A nanobody against the BapA prefix-like domain of Acinetobacter

The starting design was a 118-residue nanobody that sat with its three CDR loops, and a little of its framework, against a patch of strands and loops on the target, a BapA prefix-like domain-containing protein from the Acinetobacter calcoaceticus/baumannii complex. All the structures and outcomes here were computed, and none was measured.

Target sequence: MVQVSLMANNASKNNTVDINVGQTKNIVVNPKEVAKIDINPEKISSITREGNSAIVHLKDGTEIVLENYFISENPQILFK

Starting nanobody: QVQLQESGGGLVQPGGSLRLSCIASGRTGNVYFIGWFRQVPGKERTFVSGINWKDDDTYYVNSVKGRFTISRDRAKNTVYLQMNSLKPEDTAVYYCAAKTYDRAKPYWGQGTQVTVSS

The predicted pose of the binder on its target:
């Protein structure tokens, strides 16, 4: 299981999504949000781009599609 | 542009064994992960086991660890799932999936039925 948190500077809470191993999950990144993927970066196979989305491919087959990532105000992905 | 064909499903008694095969063909150069998923009617497909195409590391859901073994034959572009000590709860349609670097959607096979019953 992989946890993804969407963090905004002026929000009092973060939205959190859990992703089961081997699944593909689409997560919309709002303009003021930054994504944190709670994994060791060594588990990443690659990060690729599809349109405005970043796709984080994990070695266990899990895929995290960060929609609108490249048009967000601070395109950044945080890790454990 | 990846085609997947599963085979090896069938009817078996509890405690029995089956071996599933998944043959990948087409443009397989961007494949980084091939896995098995299973689905019972009315529920979503769930991960069973997979193999990373780059480092050959294998992954299993907890309920099949010690009973199922995933392997591959690189020359034949084939992934195998050896299923031992089968239980009625393993009854499902088993799907092979290939994940590629160049798109978010997996490629899926047609599925093969596994039925474990007395």
């Amino acid at each position: 299981m992989v946890q993804v948190s969407l963090m905004a500077n002026n929000a009092s809470k973060n939205n959190t999504v859990d992703i089961n191993v081997g699944q593909t999950k689409n997560i919309v990144v709002n303009p003021k949000e930054v994504a944190k993927i709670d994994i060791n970066p060594e588990k990443i196979s690659s990060i690729t781009r599809e349109g405005n989305s970043a796709i984080v491919h994990l070695k266990d087959g899990t895929e995290i599609v960060l929609e609108n990532y490249f048009i967000s105000e601070n395109p950044q992905i945080l890790f454990k | 542009q990846v085609q997947l064909q599963e085979s090896g499903g069938g009817l078996v008694q509890p405690g029995g064994s089956l071996r599933l095969s998944c043959i990948a063909s087409g443009r397989t150069g961007n494949v980084y992960f091939i896995g098995w998923f299973r689905q019972v009617p009315g529920k979503e497909r769930t991960f069973v086991s997979g193999i990373n195409w780059k480092d050959d590391d294998t992954y299993y859901v907890n309920s099949v660890k010690g009973r199922f073994t995933i392997s591959r034959d690189r020359a034949k572009n084939t992934v195998y799932l050896q299923m031992n000590s089968l239980k009625p709860e393993d009854t499902a349609v088993y799907y092979c999936a290939a994940k590629t670097y160049d798109r978010a959607k997996p490629y899926w096979g047609q599925g093969t039925q596994v039925t474990v019953s007395s």

Residues are numbered sequentially along each chain, with no antibody scheme. In CDR1, Tyr32 lay against the target's His57 and Glu63 and hydrogen-bonded to both, while Phe33 covered the target loop at Asp60 and Gly61. From CDR2, Asn52 hydrogen-bonded to the backbone of target Lys59, and Tyr59 rested on that lysine and Asp60. In CDR3, Lys99 bonded to the backbone of target Gly22 and Gly61. Nearby Tyr101 bonded to target Ser45, leaned on Ser46 and His57, and used its own backbone to bond to Thr48 and His57. Framework residues Phe37 and Phe47 met target Gly22 and Val21, respectively. A script chose the mutations, applying each round's to the best design so far.

In round 1, binder Thr100 to Ser greatly strengthened the predicted association relative to the starting design. Both residues only grazed target His57 and Glu63, so the contacts do not explain the gain. Losing a methyl group between Lys99 and Tyr101 may have let CDR3 settle more comfortably. Ser100 was carried forward.

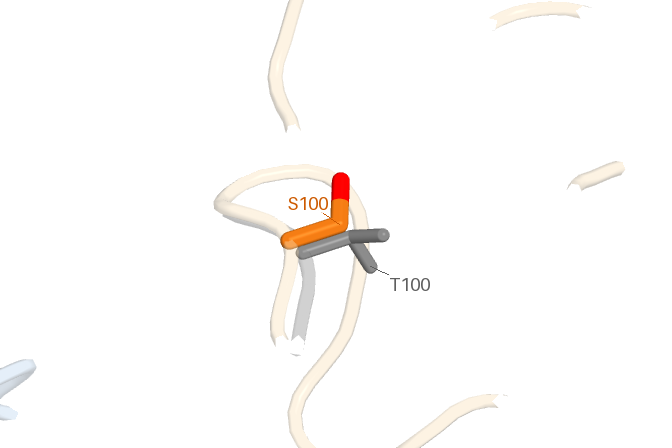
Binder Thr100 to Ser, with the old side chain gray and the new one orange; target residues, blue in the close-ups, are too distant to appear here. Here and below, any dashes link polar atoms that lie close in one sampled model; the discussion ignores those that don't recur across predictions.

For round 2's variant, binder Tyr59 to Ile, predicted affinity declined sharply. The tyrosine had spanned target Lys59 and Asp60, whereas isoleucine reached only Asp60. An aromatic ring offers a broad face to a lysine's aliphatic stem, and the shorter, branched side chain probably could not replace it. Tyr59 stayed.

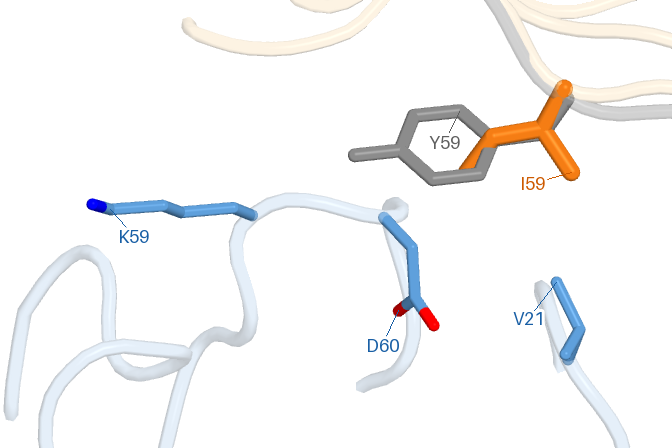
Binder Tyr59 to Ile, beside target Val21, Lys59 and Asp60.

Round 3 combined binder Tyr32 to Pro, Ser100 to Asp, Tyr101 to Asn and Pro106 to Phe, and the computed change in binding was a large decrease. The variant could not be placed reliably on the target. Removing both tyrosines from around target His57 was a plausible cause, although no single mutation could be blamed. None was kept.

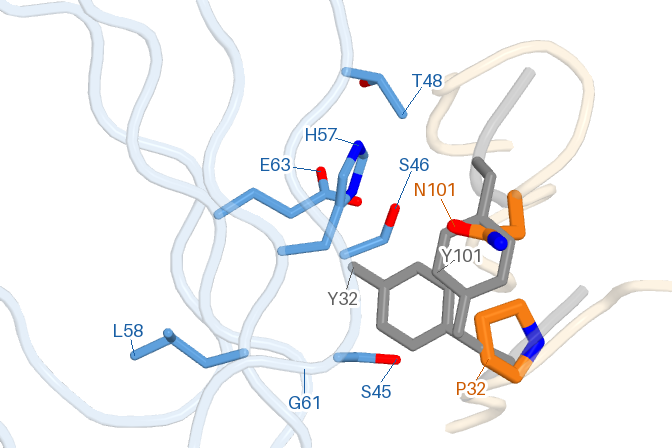
Binder Tyr32 to Pro and Tyr101 to Asn, laid onto the earlier pose near target Ser45, His57 and Glu63.

In round 4, binder Phe33 to Thr left the predicted association about level with the best design so far. Threonine still met target Gly61 but gave up Asp60. A hydrogen bond that binder Lys99 made to target Thr24 in the Ser100 design also disappeared. Apparently neither that bond nor the ring was essential, but with no gain, Phe33 remained.

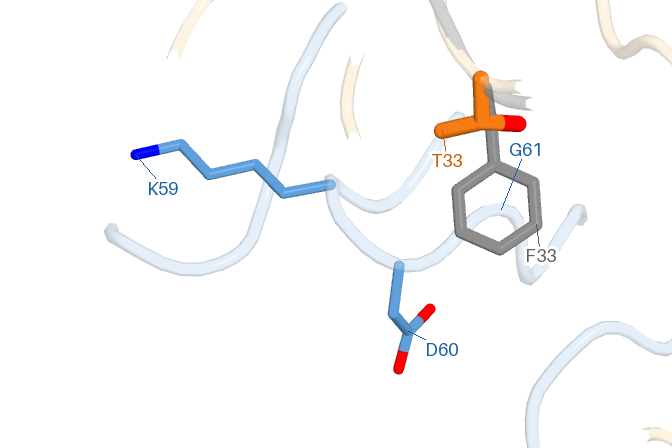
Binder Phe33 to Thr, with target Lys59, Asp60 and Gly61.

For the round 5 variant, carrying binder Asn52 to Asp, Asp55 to Thr, Tyr59 to Glu and Tyr101 to Lys, modelled affinity fell steeply. The nanobody took a different pose, with its Glu59 in a salt bridge to target Lys32, and its Asp52 and Lys101 just brushing target Asn9 and Lys36. The new ion pair evidently did not make up for the lost contacts around target Ser45, His57 and Lys59, and the set was dropped.

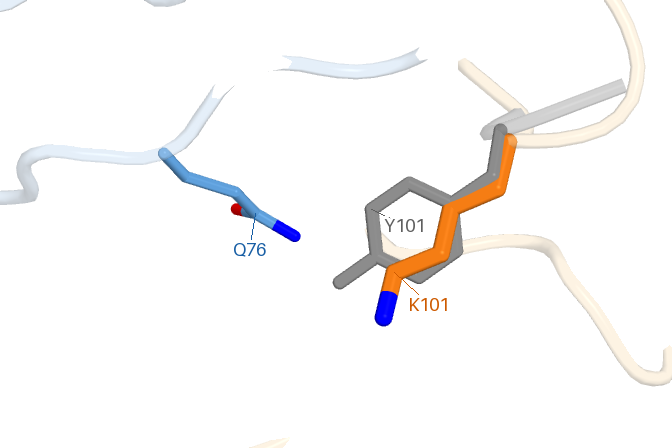
Binder Tyr101 to Lys, with the old binder laid onto the new pose and target Gln76 drawn.

Round 6 brought binder Phe33 to Leu, Tyr59 to Arg, Tyr101 to Ser and Arg103 to Asp, and a large decrease in computed binding. No dependable pose emerged. Several aromatic contacts went at once, and in the earlier pose Arg59 would have faced target Lys59, with Asp103 near target Glu50 and Glu63. Lost packing and charge repulsion could both have contributed to the variant's rejection.

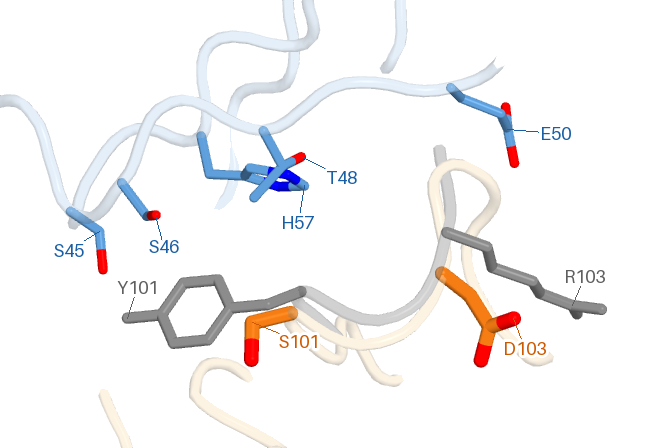
Binder Tyr101 to Ser and Arg103 to Asp, laid onto the earlier pose near target Ser45, Glu50 and His57.

In round 7, binder Lys99 to Asn greatly weakened the predicted association relative to the best design so far. Lysine had bonded to target Thr24 and the backbone of Gly22 and Gly61 while lying along Glu63; with asparagine, the pose became uncertain. A long side chain ending in an ammonium group suits backbone carbonyls on separate loops, and asparagine was probably too short to bridge them. Lys99 was retained.

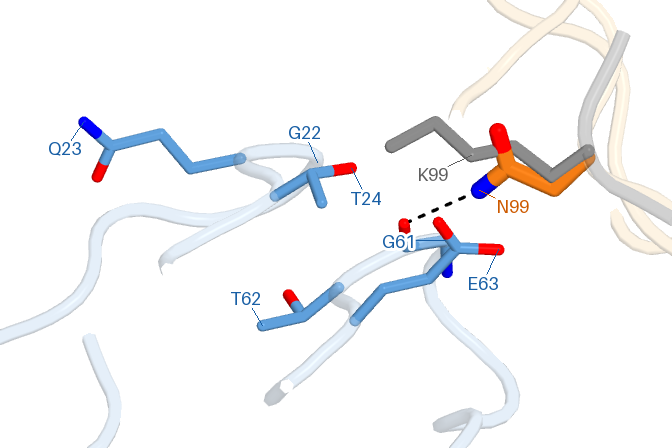
Binder Lys99 to Asn, among target Gly22, Thr24, Gly61 and Glu63.

For binder Phe33 to Asp, in round 8, predicted affinity dropped heavily. The ring had covered target Asp60 and Gly61, and the variant found no convincing placement. Since threonine had been tolerated here, the likelier problem was a negative charge next to target Asp60. The mutation was discarded.

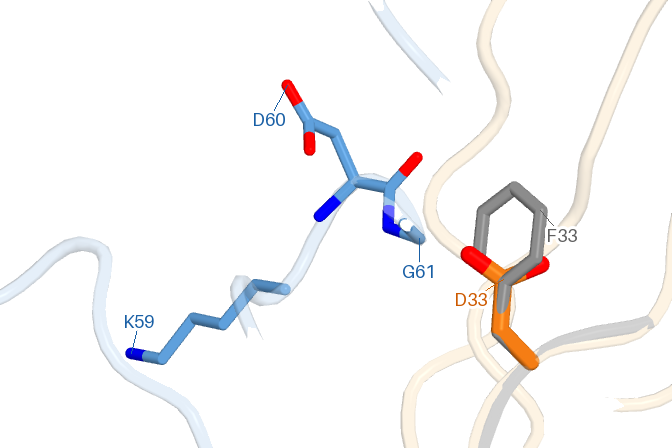
Binder Phe33 to Asp, laid onto the earlier pose beside target Lys59, Asp60 and Gly61.

Round 9 joined binder Tyr32 to Trp, Asp57 to Ala, Tyr101 to Phe and Asp102 to Thr, and computed binding showed a large decrease. Trp32 spread onto target Leu58 and Gly61 and kept the hydrogen bond to Glu63, but lost the one to His57. Phe101 still met target His57 and bonded through its backbone to Thr48, but lost the Ser45 bond and Ser46 contact. Binder position 57 stayed clear of the target, and Thr102 only skimmed target Glu50. The tyrosine hydroxyls may therefore have mattered, though neither was tested alone here. The set was not kept.

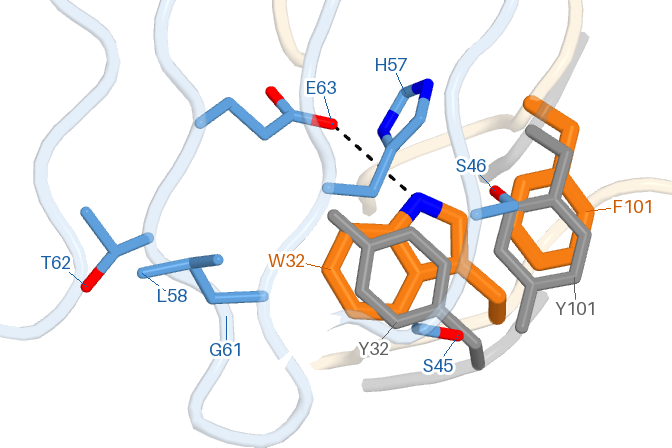
Binder Tyr32 to Trp and Tyr101 to Phe, with target Ser45, Ser46, His57, Leu58 and Glu63.

In round 10, binder Ala104 to Leu left the predicted association much weaker than in the best design so far. Alanine sat on target Ile55, and leucine extended that contact to Val65, which would ordinarily look attractive. The bond from binder Lys99 to target Thr24 was lost, but that had been harmless in round 4. The contacts gave no clear explanation; perhaps the extra bulk strained CDR3. Ala104 stayed.

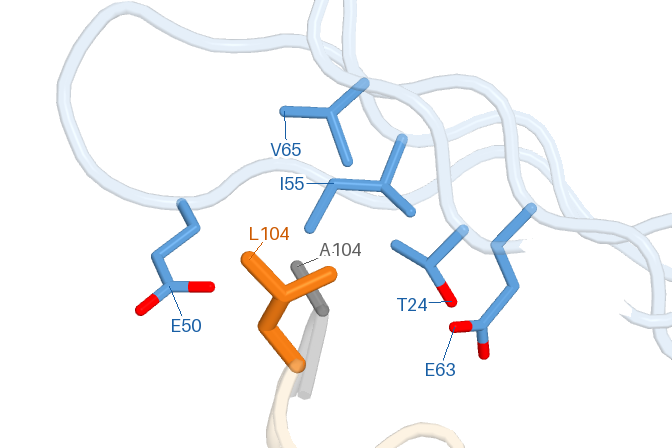
Binder Ala104 to Leu, near target Thr24, Ile55 and Val65.

For round 11's variant, binder Tyr59 to Asp, expected affinity declined severely. The ring that had lain across target Lys59 and Asp60 was gone, and the complex could no longer be modelled with confidence. Aspartate might have paired with the lysine, but it would also have neighboured an acid. Together with the isoleucine result, this suggested a need for the tyrosine's broad surface, which was retained.

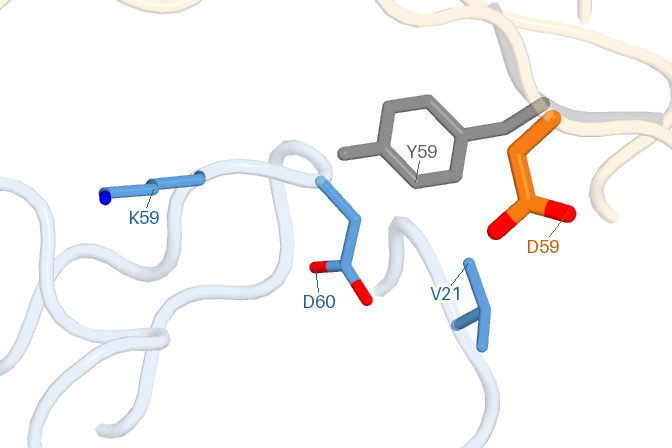
Binder Tyr59 to Asp, beside target Val21, Lys59 and Asp60.

Round 12 combined binder Asn52 to Leu, Tyr59 to Leu, Ser100 to Asp and Tyr101 to Phe, giving a large decrease in computed binding. There was no trustworthy pose to inspect. The mutations removed the groups that had bonded to target Ser45 and the Lys59 backbone, took away the ring over Asp60, and put an acid near Glu63. Their effects could not be separated, and all were dropped.

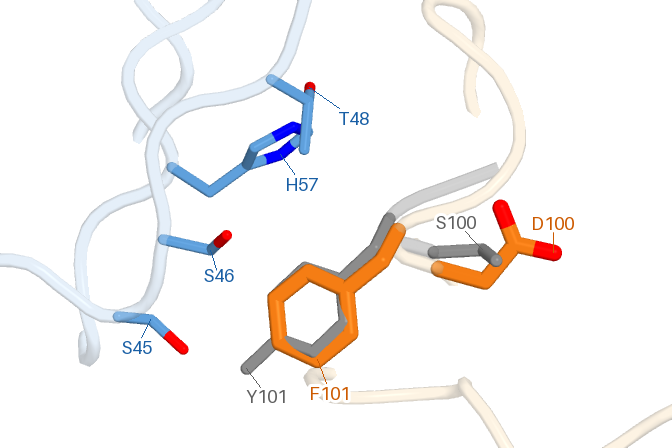
Binder Tyr101 to Phe and Ser100 to Asp, laid onto the earlier pose near target Ser45, Ser46, Thr48 and His57.

In round 13, binder Ala104 to His weakened the predicted association relative to the best design so far. Histidine kept target Ile55, added Val65 and Glu50, and hydrogen-bonded to the glutamate, while binder Lys99 again lost target Thr24. The penalty was milder than with leucine, but both larger residues had gained contacts and fared worse, suggesting that this position suited a small side chain. Alanine remained.

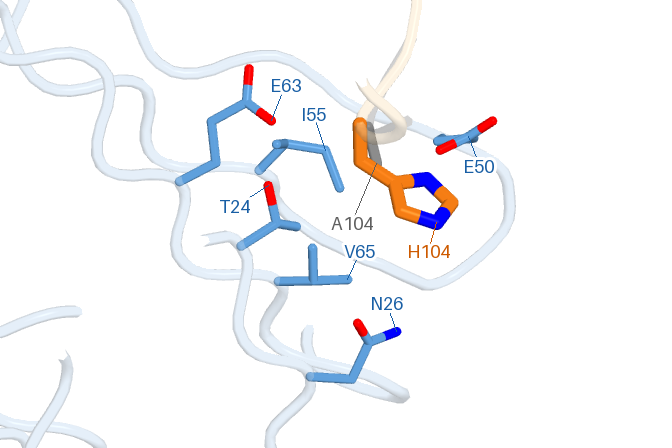
Binder Ala104 to His, with target Glu50, Ile55 and Val65.

For binder Lys99 to Ser, in round 14, predicted affinity declined. Serine made none of the lysine's hydrogen bonds and scarcely reached target Gly61 and Glu63, and binder Tyr32 no longer rested against Glu63. This again pointed to a need for lysine's reach and perhaps its charge, although the contacts did not show why serine cost less than asparagine. Lys99 was kept.

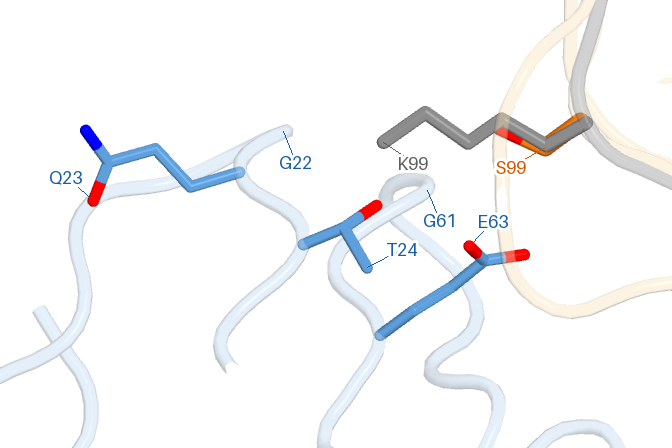
Binder Lys99 to Ser, among target Gly22, Thr24, Gly61 and Glu63.

In round 15, the computed change in binding for binder Tyr32 to Asn was a large decrease. Tyrosine had supplied both packing and hydrogen bonds at target His57 and Glu63, and without it the nanobody's placement was unreliable. Asparagine can form hydrogen bonds too, but presumably lacked the length and flat surface to do the same job. Tyr32 stayed.

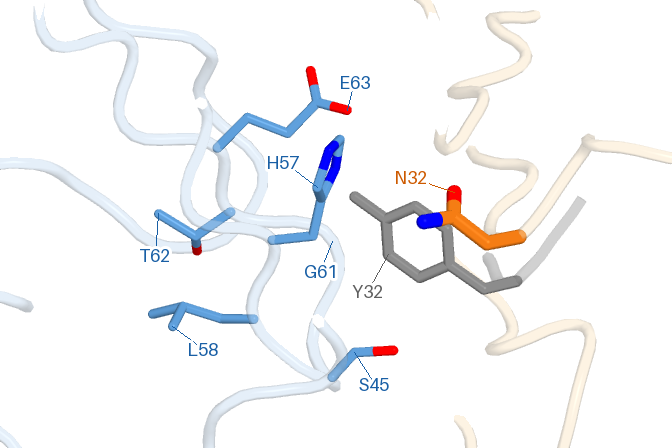
Binder Tyr32 to Asn, near target Ser45, His57 and Glu63.

In round 16, binder Lys105 to Gly strengthened the predicted association relative to the best design so far. The lysine had made no lasting contact, whereas the glycine's backbone hydrogen-bonded to target Glu63. Glycine's conformational freedom may have let the main chain turn toward that carboxylate. The gain came even though binder Tyr32 lost its packing against Glu63 and binder Lys99 its bond to target Thr24. Gly105 was carried forward alongside Ser100.

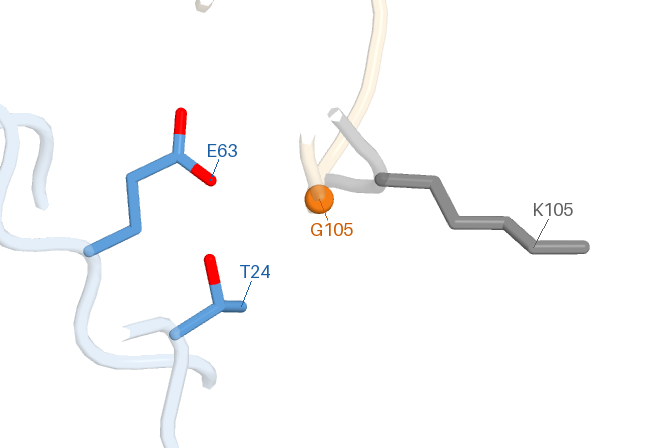
Binder Lys105 to Gly, with target Thr24 and Glu63.

For the round 17 variant, with binder Asn52 to His, Trp53 to Leu, Lys54 to Glu and Asp56 to Gly, predicted affinity improved. Where Asn52 had bonded to the backbone of target Lys59, His52 bonded to Ser45 and lay against both residues. Glu54 lightly touched target Ser45, and binder positions 53 and 56 had no persistent contact before or after. The unchanged binder Asp55 also gained a salt bridge to target Lys59, suggesting that CDR2 had adjusted as a whole. The credit belonged to the group, and all four were kept.

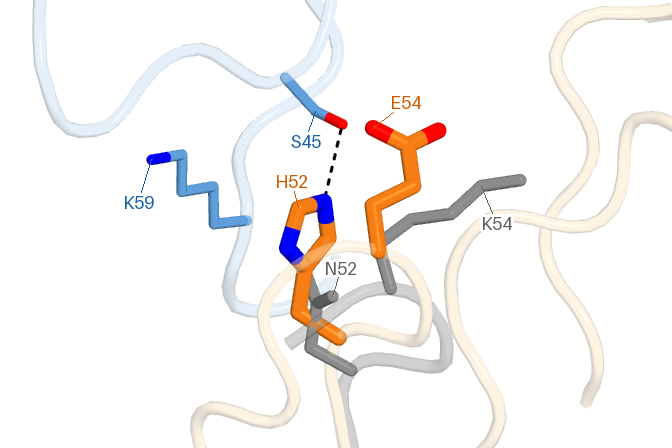
Binder Asn52 to His and Lys54 to Glu, beside target Ser45 and Lys59.

In round 18, binder Gly105 to Asn produced a decrease in computed binding. The backbone hydrogen bond to target Glu63 disappeared, leaving only glancing contact with that residue and Thr24. Neither lysine nor asparagine had supported the bond, consistent with a backbone shape that glycine adopts more easily. Gly105 stayed.

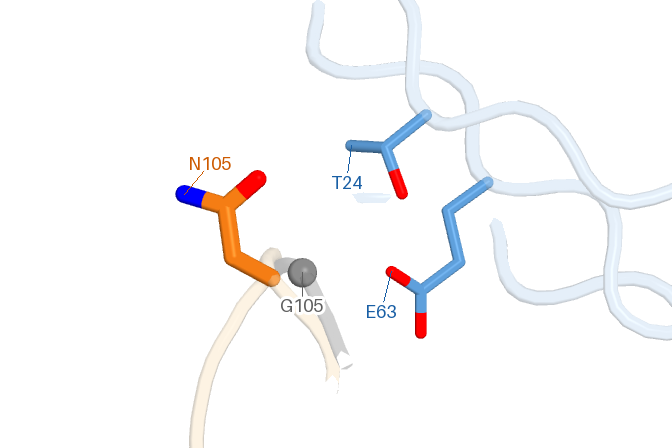
Binder Gly105 to Asn, with target Thr24 and Glu63.

The best design overall was the one from round 17, carrying Asn52 to His, Trp53 to Leu, Lys54 to Glu, Asp56 to Gly, Thr100 to Ser and Lys105 to Gly. It was predicted to bind far better than the starting nanobody, and its interface was modelled with confidence.

Final nanobody: QVQLQESGGGLVQPGGSLRLSCIASGRTGNVYFIGWFRQVPGKERTFVSGIHLEDGDTYYVNSVKGRFTISRDRAKNTVYLQMNSLKPEDTAVYYCAAKSYDRAGPYWGQGTQVTVSS

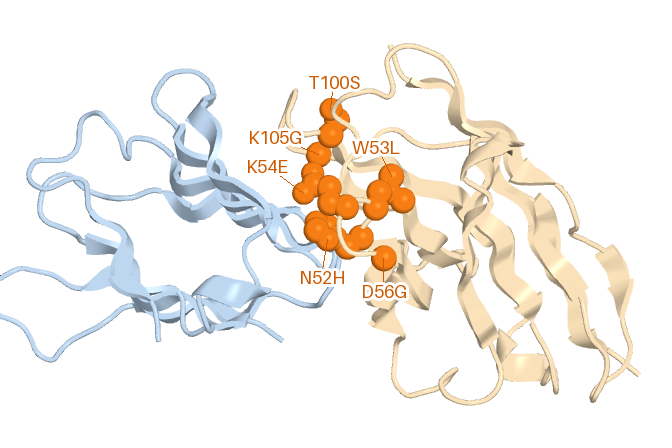
The whole final complex, with the target pale blue, the binder pale orange and the side chains that differ from the start as orange spheres.

Against this target, the predictions favored a binder with tyrosines at 32 and 101, combining rings and hydrogen bonds around target Ser45, His57 and Glu63, although Tyr101 was only ever changed alongside other residues. They also favored a long, positive Lys99 bridging the target backbone at Gly22 and Gly61, and a broad Tyr59 across target Lys59 and Asp60. Binder position 33 accepted phenylalanine or threonine, both uncharged, while the framework contacts from Phe37 and Phe47 persisted untested.

Around those anchors, the predictions preferred small residues in CDR3: serine at 100, alanine at 104 against target Ile55, and glycine at 105 offering its backbone to target Glu63. In CDR2 they preferred the jointly altered loop, with His52 at target Ser45 and Asp55 paired with target Lys59. They argued against shortening binder residues 32, 59 or 99, placing an acid beside target Asp60, and adding bulk at binder position 104, even where the larger side chain touched more of the target.